# Fitting a nanobody to a Brevibacillus lipoyl-binding domain

A methionine sits at the heart of this site, in a mostly nonpolar loop just beyond a run of acidic residues. It belongs to the target, a lipoyl-binding domain-containing protein from Brevibacillus.

Target sequence: MVLKDEIIARLAGTIQQISCQTGEYVQEGETLFVLVSQEGETIPVISRVSGKVGELEVELGEDVIAGMILTVVYME

Starting nanobody: QVQLQESGGGLVQAGGSLRLSCAASGNVYRITAAGWYRQAPGKERELVAGITRRDRTNYADSVKGRFTISRDNAKNTVYLQMNSLKPEDTAVYYCAVIAKGSPYTDETHFYWGQGTQVTVSS

Predicted complex (target, then binder):
């Protein structure tokens, strides 16, 4: 059984920072991305679980839409 | 500039099917991500389906198993196949697209379609 948590952009914006990479183990509460909203608000995107980061769906400076998957964190 | 042309909406009986298309034209090298959203009267716009750079898809719980998002990168077109339609699916459906204008830049831009009405009668 593969447990996973999809890391989703909650609103439209731009990827200002990526603080994780594919294959990396991350802890619950760790910041994985930082978005800047269309209104200029800086919003951290955190992992709600501990696990291994899957493939990244975005690159630095790219736009995102609300509800877009940024990556997946796989739990054991 | 990029223009999105949505098509495929209309009136359909419950249990029927529709396929929505969203064709991007203009200064578009590649669509990197896309989604379909819908908004019913008096409700907030909601994500229906999304597709990422690596073709990872996600769906609203209310449409899982009935709707399929896909894309054709050669045509810069995003699709939503809607099967087993219910009256509750009645809404204006909007395409959202993130696209690159050139193979030589990482810069993307975000575009909304104008919306297409889907009406499902009982």
């Amino acid at each position: 059984m593969v447990l996973k948590d999809e890391i989703i952009a909650r609103l439209a914006g731009t990827i200002q920072q990526i603080s994780c990479q594919t294959g990396e183990y991350v802890q619950e509460g760790e910041t994985l991305f930082v978005l800047v909203s269309q209104e200029g608000e800086t919003i951290p995107v955190i992992s709600r679980v501990s696990g291994k980061v899957g493939e990244l769906e975005v690159e630095l400076g790219e736009d995102v839409i609300a509800g877009m998957i940024l990556t997946v964190v796989y739990m054991e | 500039q990029v223009q999105l042309q949505e098509s495929g909406g209309g009136l359909v009986q419950a249990g029927g099917s529709l396929r929505l298309s969203c064709a991007a034209s203009g200064n578009v090298y590649r669509i990197t991500a896309a989604g379909w959203y819908r908004q019913a009267p008096g409700k907030e716009r909601e994500l229906v389906a999304g597709i990422t750079r690596r073709d990872r898809t996600n769906y609203a719980d209310s449409v899982k198993g009935r709707f399929t998002i896909s894309r054709d990168n050669a045509k810069n077109t995003v699709y939503l196949q809607m099967n087993s339609l219910k009256p509750e699916d009645t809404a204006v459906y909007y395409c959202a697209v993130i696209a690159k204008g050139s193979p030589y830049t990482d810069e993307t831009h975000f575009y909304w379609g104008q919306g297409t009405q889907v009406t499902v009668s009982s």

Every structure and binding change here came from a computational model judging predicted interfaces, and none was measured. Numbering runs sequentially along each chain, with no antibody scheme.

That methionine is M68, and its acidic neighbours are E57, E59, E62 and D63. In each round, a script made one or two swaps in the best design so far. Swapped positions always belong to the nanobody, and the residues they contact belong to the target.

## 1. Positions 35 and 110

The swaps were G to R at position 35 (CDR1) and F to I at position 110 (CDR3). G35 had grazed I65, while F110 packed against it.

The model suggested that the pair left affinity far lower than before. No reliable pose emerged. Arginine may have been too bulky for a glycine's place, though either swap could have contributed.

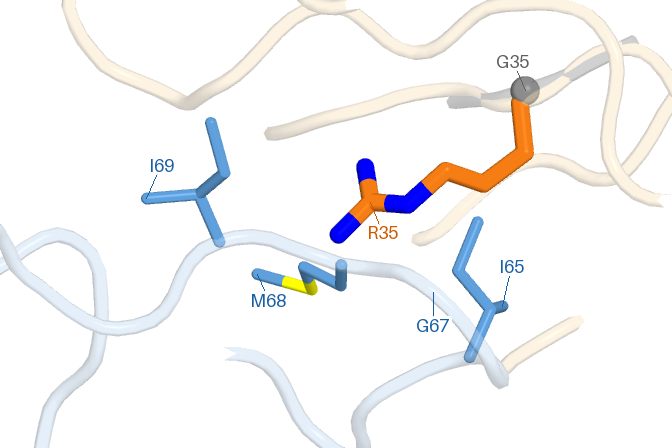
G to R at position 35, overlaid on the earlier pose near I65 and M68, with the old side chain gray, the new one orange and target residues blue. These views use one predicted model apiece and draw its polar contacts as dashes; the description keeps to bonds found in a majority of the models.

## 2. Positions 58 and 108

This round combined N to H at position 58 (CDR2) with T to E at position 108 (CDR3). N58 had hydrogen-bonded to the G67 backbone and rested on I69. T108 had touched E62 and hydrogen-bonded to D63.

Here was the deal with this variant: it was predicted to bind worse. The model could not place it confidently. Glutamate beside two target acids plausibly caused repulsion, but the histidine was not tested separately.

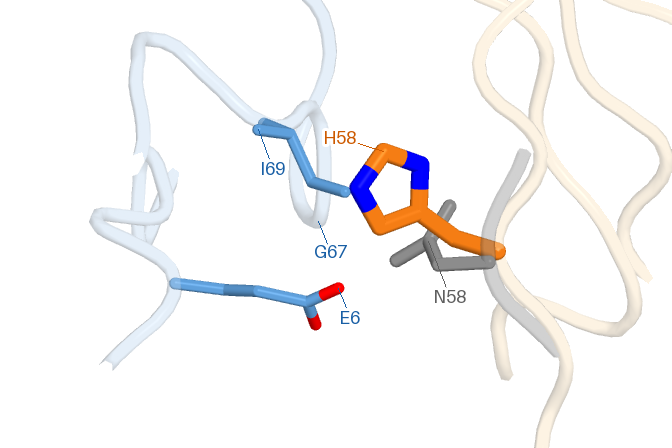
N to H at position 58, overlaid on the earlier pose near G67 and I69.

## 3. Positions 35 and 58

Next came G to K at position 35 and N to Q at position 58. The glycine had brushed I65, and the asparagine had contacted G67 and I69.

The predicted binding outlook was strongly negative, with no trustworthy pose. Both variants with a long, charged residue at 35 had now fared badly, hinting at limited room, although each carried another swap.

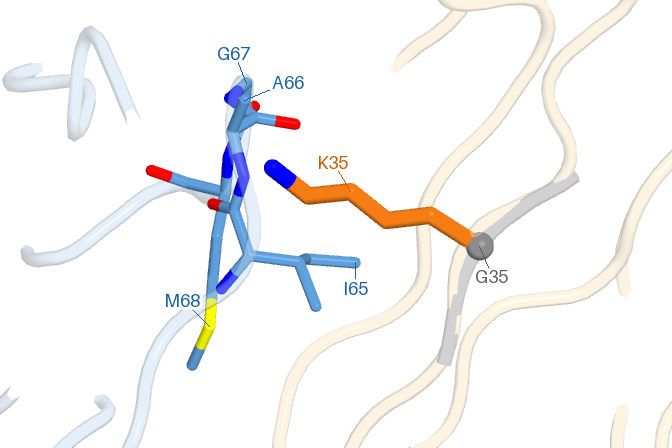
G to K at position 35, overlaid on the earlier pose near I65 and A66.

## 4. Position 110

The swap was F to L at position 110, replacing the ring that lay against I65.

As a result, predicted affinity was gained, and this became the best design so far. L110 packed against Q38 and hydrogen-bonded to it through its own backbone. Elsewhere, the nanobody's R56 settled against E57 and away from the positive K4, while R53 lost its salt bridge to E59. Leucine's smaller, still nonpolar side chain may have let CDR3 sit more comfortably beside Q38.

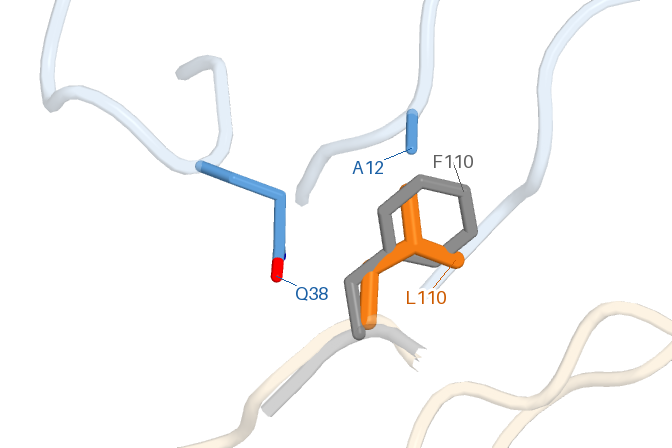
F to L at position 110, with A12 and Q38.

## 5. Position 51

This round tried I to L at position 51 in CDR2, where isoleucine had only skimmed M68.

The model suggested that affinity stayed about where it was, and the swap was not kept. L51 made no lasting target contact, and R56 slipped off E57 toward K4. Exchanging similar side chains at the fringe of the interface probably mattered little.

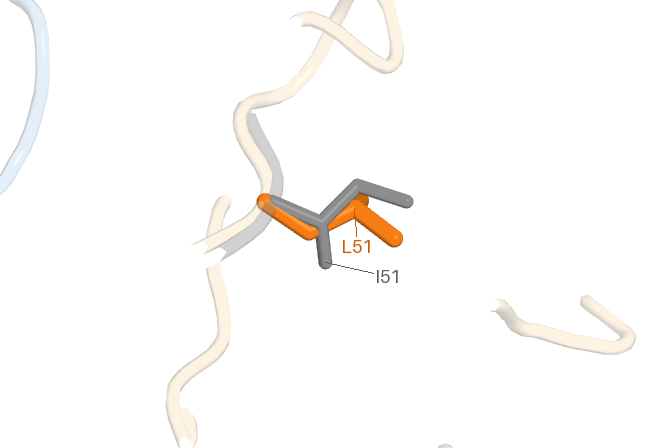
I to L at position 51, with no target residue close enough to draw.

## 6. Position 34

The swap was A to I at position 34 in CDR1. The alanine had been in faint contact with I65 and M68.

This variant was predicted to bind far worse, and it had no convincing pose. With only one swap, the responsibility was clear. The branched side chain may have crowded the nanobody's own core and disturbed its binding face.

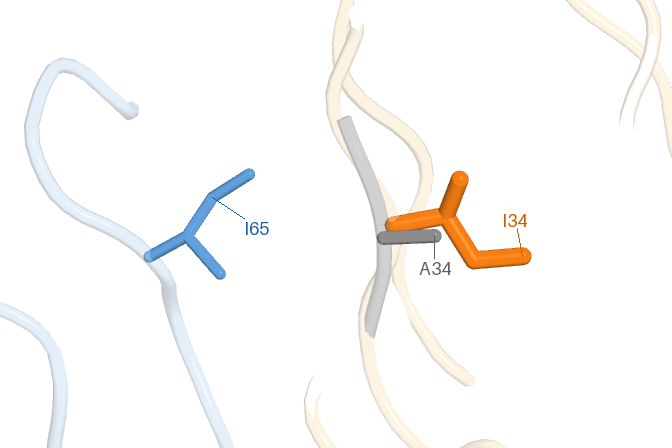
A to I at position 34, with I65.

## 7. Position 33

Here the swap was A to K at position 33, a CDR1 residue then resting on D63.

The computed outlook for binding was negative. K33 formed a salt bridge with E62 and packed on V58 and M68, while the nanobody's T32 and R53 gained polar contacts. However, I98 lost I65, and R56 shifted from E57 toward K4. Making room for lysine may have cost more than the new attractions repaid.

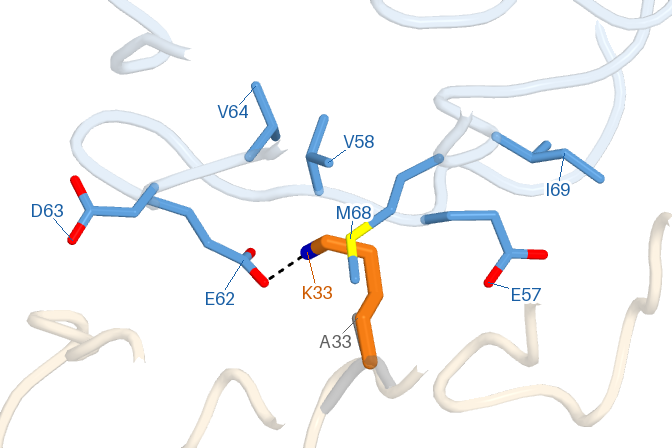
A to K at position 33, with V58, E62, D63 and M68.

## 8. Positions 33 and 108

This round paired A to Y at position 33 with T to R at position 108. A33 had leaned on D63, and T108 now sat just within reach of Q38 and D63.

Predicted affinity was lost as a result. The pose shifted, with Y33 on I65 and M68 and R108 forming salt bridges to E59 and E62. The nanobody's I98 left D63 and I65 for M68. Either larger residue could have pushed the binder out of a better fit.

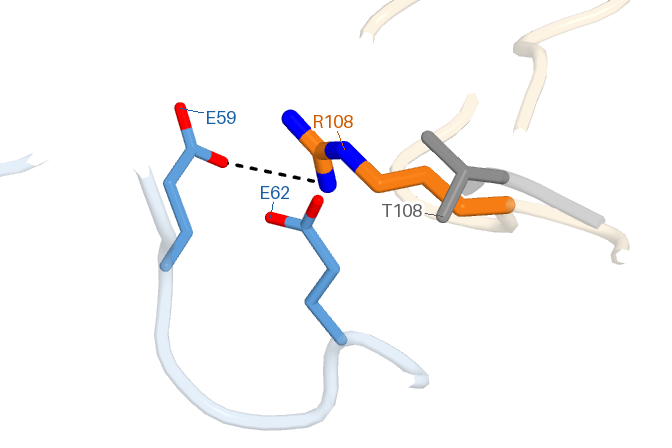
T to R at position 108, with E59 and E62.

## 9. Positions 33 and 56

The swaps were A to L at position 33 and R to F at position 56 (CDR2). A33 had contacted D63, while R56 lay against E57 in a salt bridge.

The model put affinity far below that of the best design so far and found no dependable pose. Added bulk at 33 and a lost positive charge at 56 were both plausible causes.

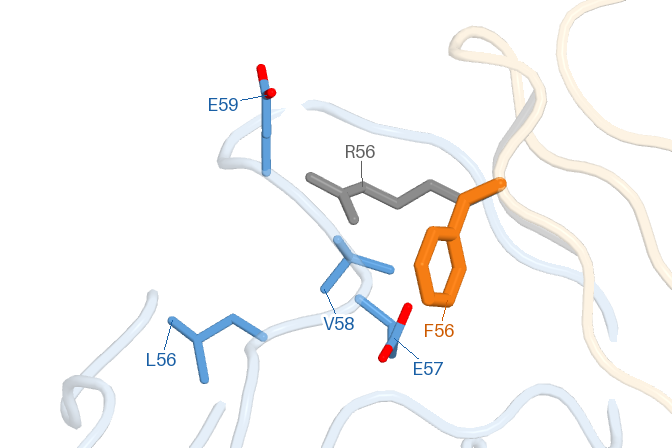
R to F at position 56, overlaid on the earlier pose near E57 and E59.

## 10. Positions 58 and 101

This round combined N to Q at position 58 with G to S at position 101 (CDR3). N58 had packed on M68 and I69 and hydrogen-bonded to the I69 backbone. G101 had no regular target contact.

The verdict on this variant was better predicted binding, so both swaps entered the best design so far. Q58 kept the same contacts and S101 added none, leaving the gain unexplained and neither swap with sole credit. Glutamine's acceptance here did point toward the lysine as the trouble in round 3.

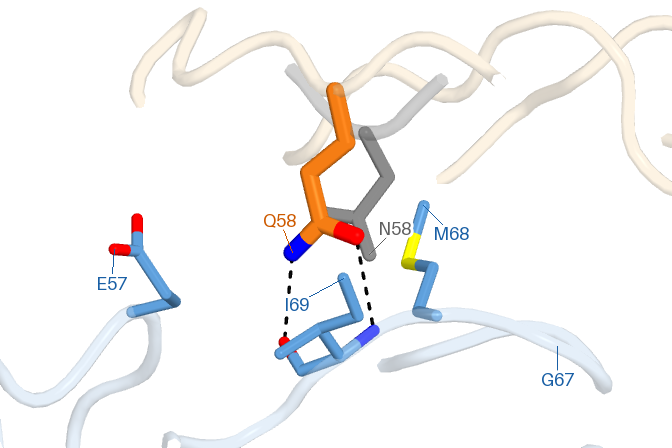
N to Q at position 58, with G67, M68 and I69.

## 11. Position 58

The swap was Q to M at position 58, replacing the amide that bonded to the I69 backbone and lay over M68 and I69.

The modelled binding outlook was unfavorable. M58 preserved the packing but lost the hydrogen bond, and the nanobody's D61 came near the similarly charged E6. Methionine is about as long as glutamine, so the missing polar tip probably mattered.

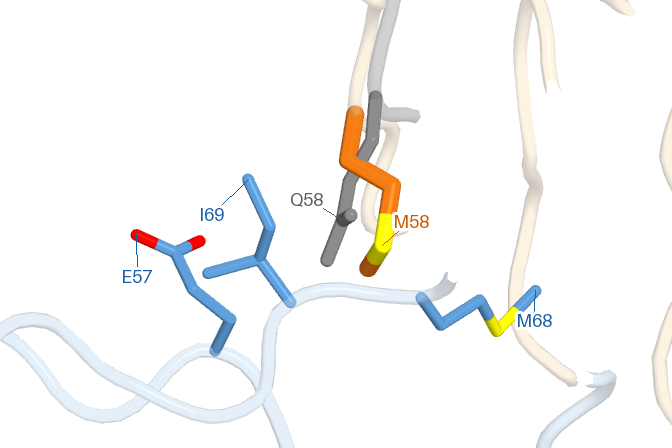
Q to M at position 58, with M68 and I69.

## 12. Positions 58 and 110

Next were Q to E at position 58 and L to N at position 110. Q58 had engaged M68 and I69, and L110 had engaged Q38.

Together they brought a large loss of predicted affinity. The contacts did not explain it: both new residues kept their packing and hydrogen bonds, and N110 also reached A12. Extra negative charge near an acidic surface, or a polar group in leucine's place, may have been costly.

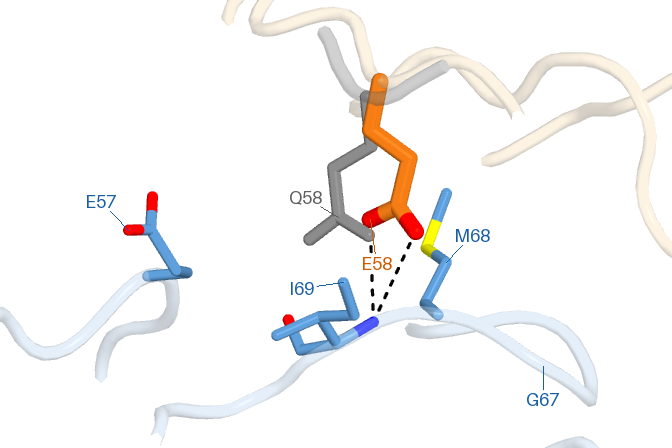
Q to E at position 58, with E57, M68 and I69.

## 13. Positions 51 and 56

The swaps were I to R at position 51 and R to Y at position 56. I51 had grazed M68. R56 had packed on E57 and, in this design, formed salt bridges with E59 and E62.

The model suggested lower affinity than before. R51 remained marginal, while Y56 packed on and hydrogen-bonded to E57 without replacing the salt bridges. Losing that charge may have hurt, as might fitting arginine into a normally inward-facing position.

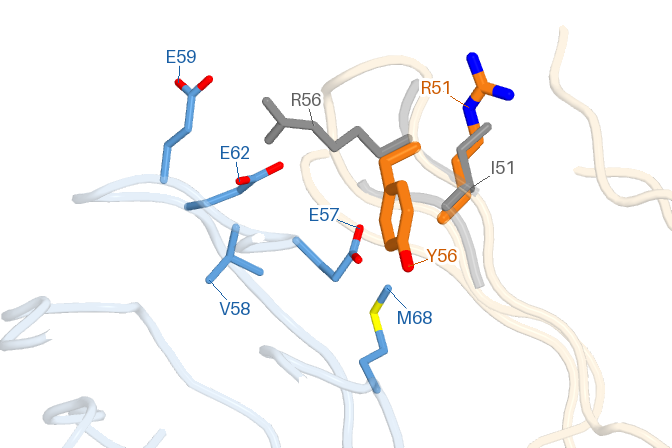
R to Y at position 56 and I to R at position 51, with E57, E59, E62 and M68.

## 14. Positions 34 and 53

This round tried A to R at position 34 and R to L at position 53 (CDR2). A34 had lightly touched I65 and M68, and R53 had just reached E62.

This variant was expected to bind much worse. R34 only brushed I65, L53 had no stable contact, and the backbone hydrogen bond to Q38 passed from L110 to T108. Crowding at 34 would fit round 6, though removing a positive charge may also have counted.

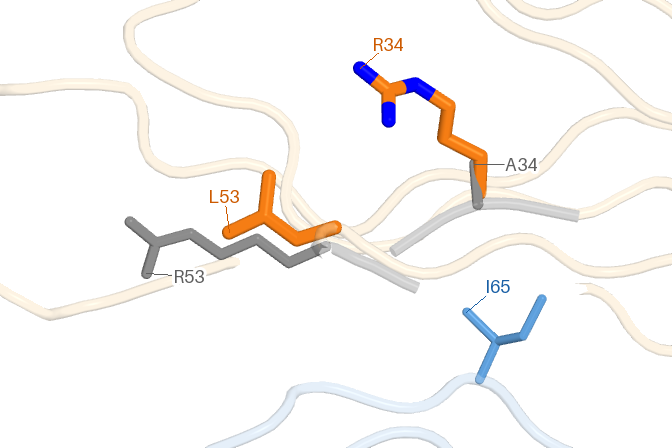
A to R at position 34 and R to L at position 53, with I65.

## 15. Positions 54 and 110

The swaps were R to L at position 54 (CDR2) and L to A at position 110. R54 had formed a salt bridge with E59, and L110 had packed against Q38.

The predicted outlook was sharply negative. L54 lay against E59 and E62 with no charge to offer them, and A110 kept the backbone bond to Q38 but lost the packing. Either loss could have driven the drop.

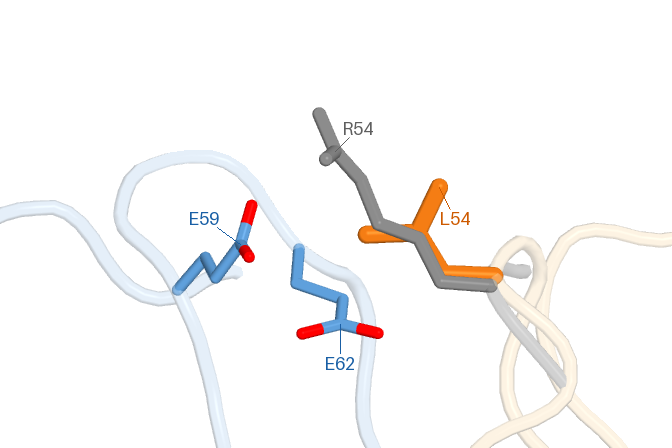
R to L at position 54, with E59 and E62.

## 16. Position 52

The swap was T to K at position 52 in CDR2. Threonine had hydrogen-bonded to E62 and packed on E62 and M68.

Computed affinity rose as a result, making this the best design so far. K52 hydrogen-bonded to the E57 backbone and lay across V58, E62 and M68. Its neighbour R53 gained a salt bridge to E59 and hydrogen bonds with G61 and E62, though framework residue L47 lost I65. Lysine probably suited this spot because its carbon chain covered nonpolar surface while its charged tip reached into acidic surroundings.

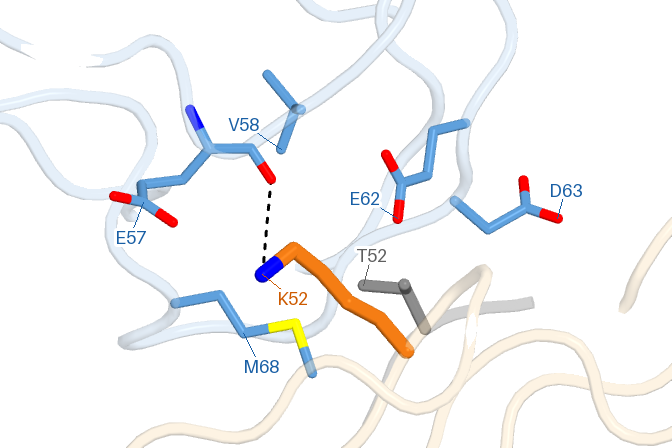
T to K at position 52, with E57, V58, E62 and M68.

## 17. Position 56

The swap was R to K at position 56, where arginine now hydrogen-bonded to the E57 backbone.

The model left affinity about unchanged, so arginine stayed. K56 had no persistent contact and Q58 lost its bond to the G67 backbone, but K52 gained a salt bridge with E62. Keeping the positive charge may have mattered more than any particular contact at 56.

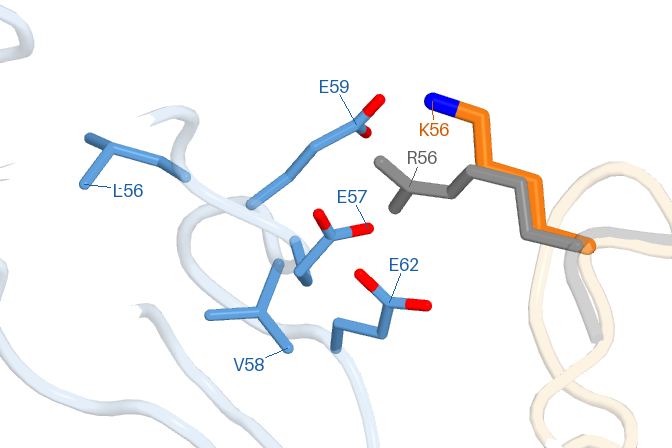
R to K at position 56, with E57, E59 and E62.

## What this target wants

The best design overall came from round 16 and carried T to K at position 52, N to Q at position 58, G to S at position 101 and F to L at position 110. It was predicted to bind far better than the start, with a confidently modelled interface.

Final nanobody: QVQLQESGGGLVQAGGSLRLSCAASGNVYRITAAGWYRQAPGKERELVAGIKRRDRTQYADSVKGRFTISRDNAKNTVYLQMNSLKPEDTAVYYCAVIAKSSPYTDETHLYWGQGTQVTVSS

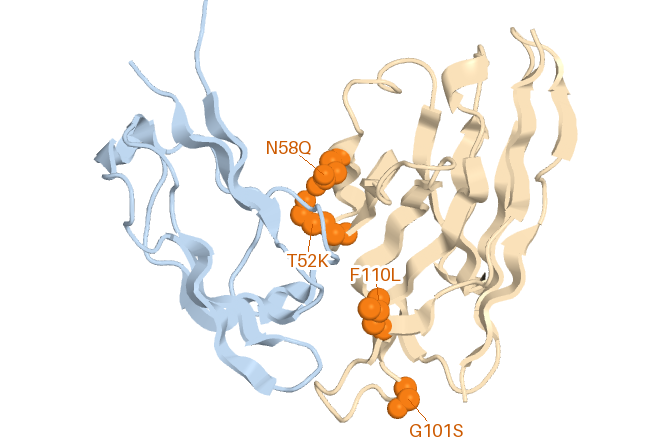
The whole final complex, with the target pale blue, the nanobody pale orange and side chains that differ from the start as orange spheres.

The predictions favor a positively charged CDR2 facing the target's E57, E59 and E62: lysine at 52, arginines at 53 and 54, and arginine or lysine at 56. At 58 they favor an amide that can cover M68 and I69 while bonding to the target's backbone. At 110 they favor leucine, against A12 and Q38. The nanobody's Y37, L47 and I98, never swapped, supplied packing along the target's I65 to M68 loop, while T32 and A33 met D63.

They argue against enlarging 33 or 34, and probably 35. Added acids and the removal of CDR2's positive charges also look risky, though that evidence came from paired swaps. Even on this acidic surface, new salt bridges were not enough: the designs that gained them at 33 or 108 lost packing elsewhere and were predicted to bind worse.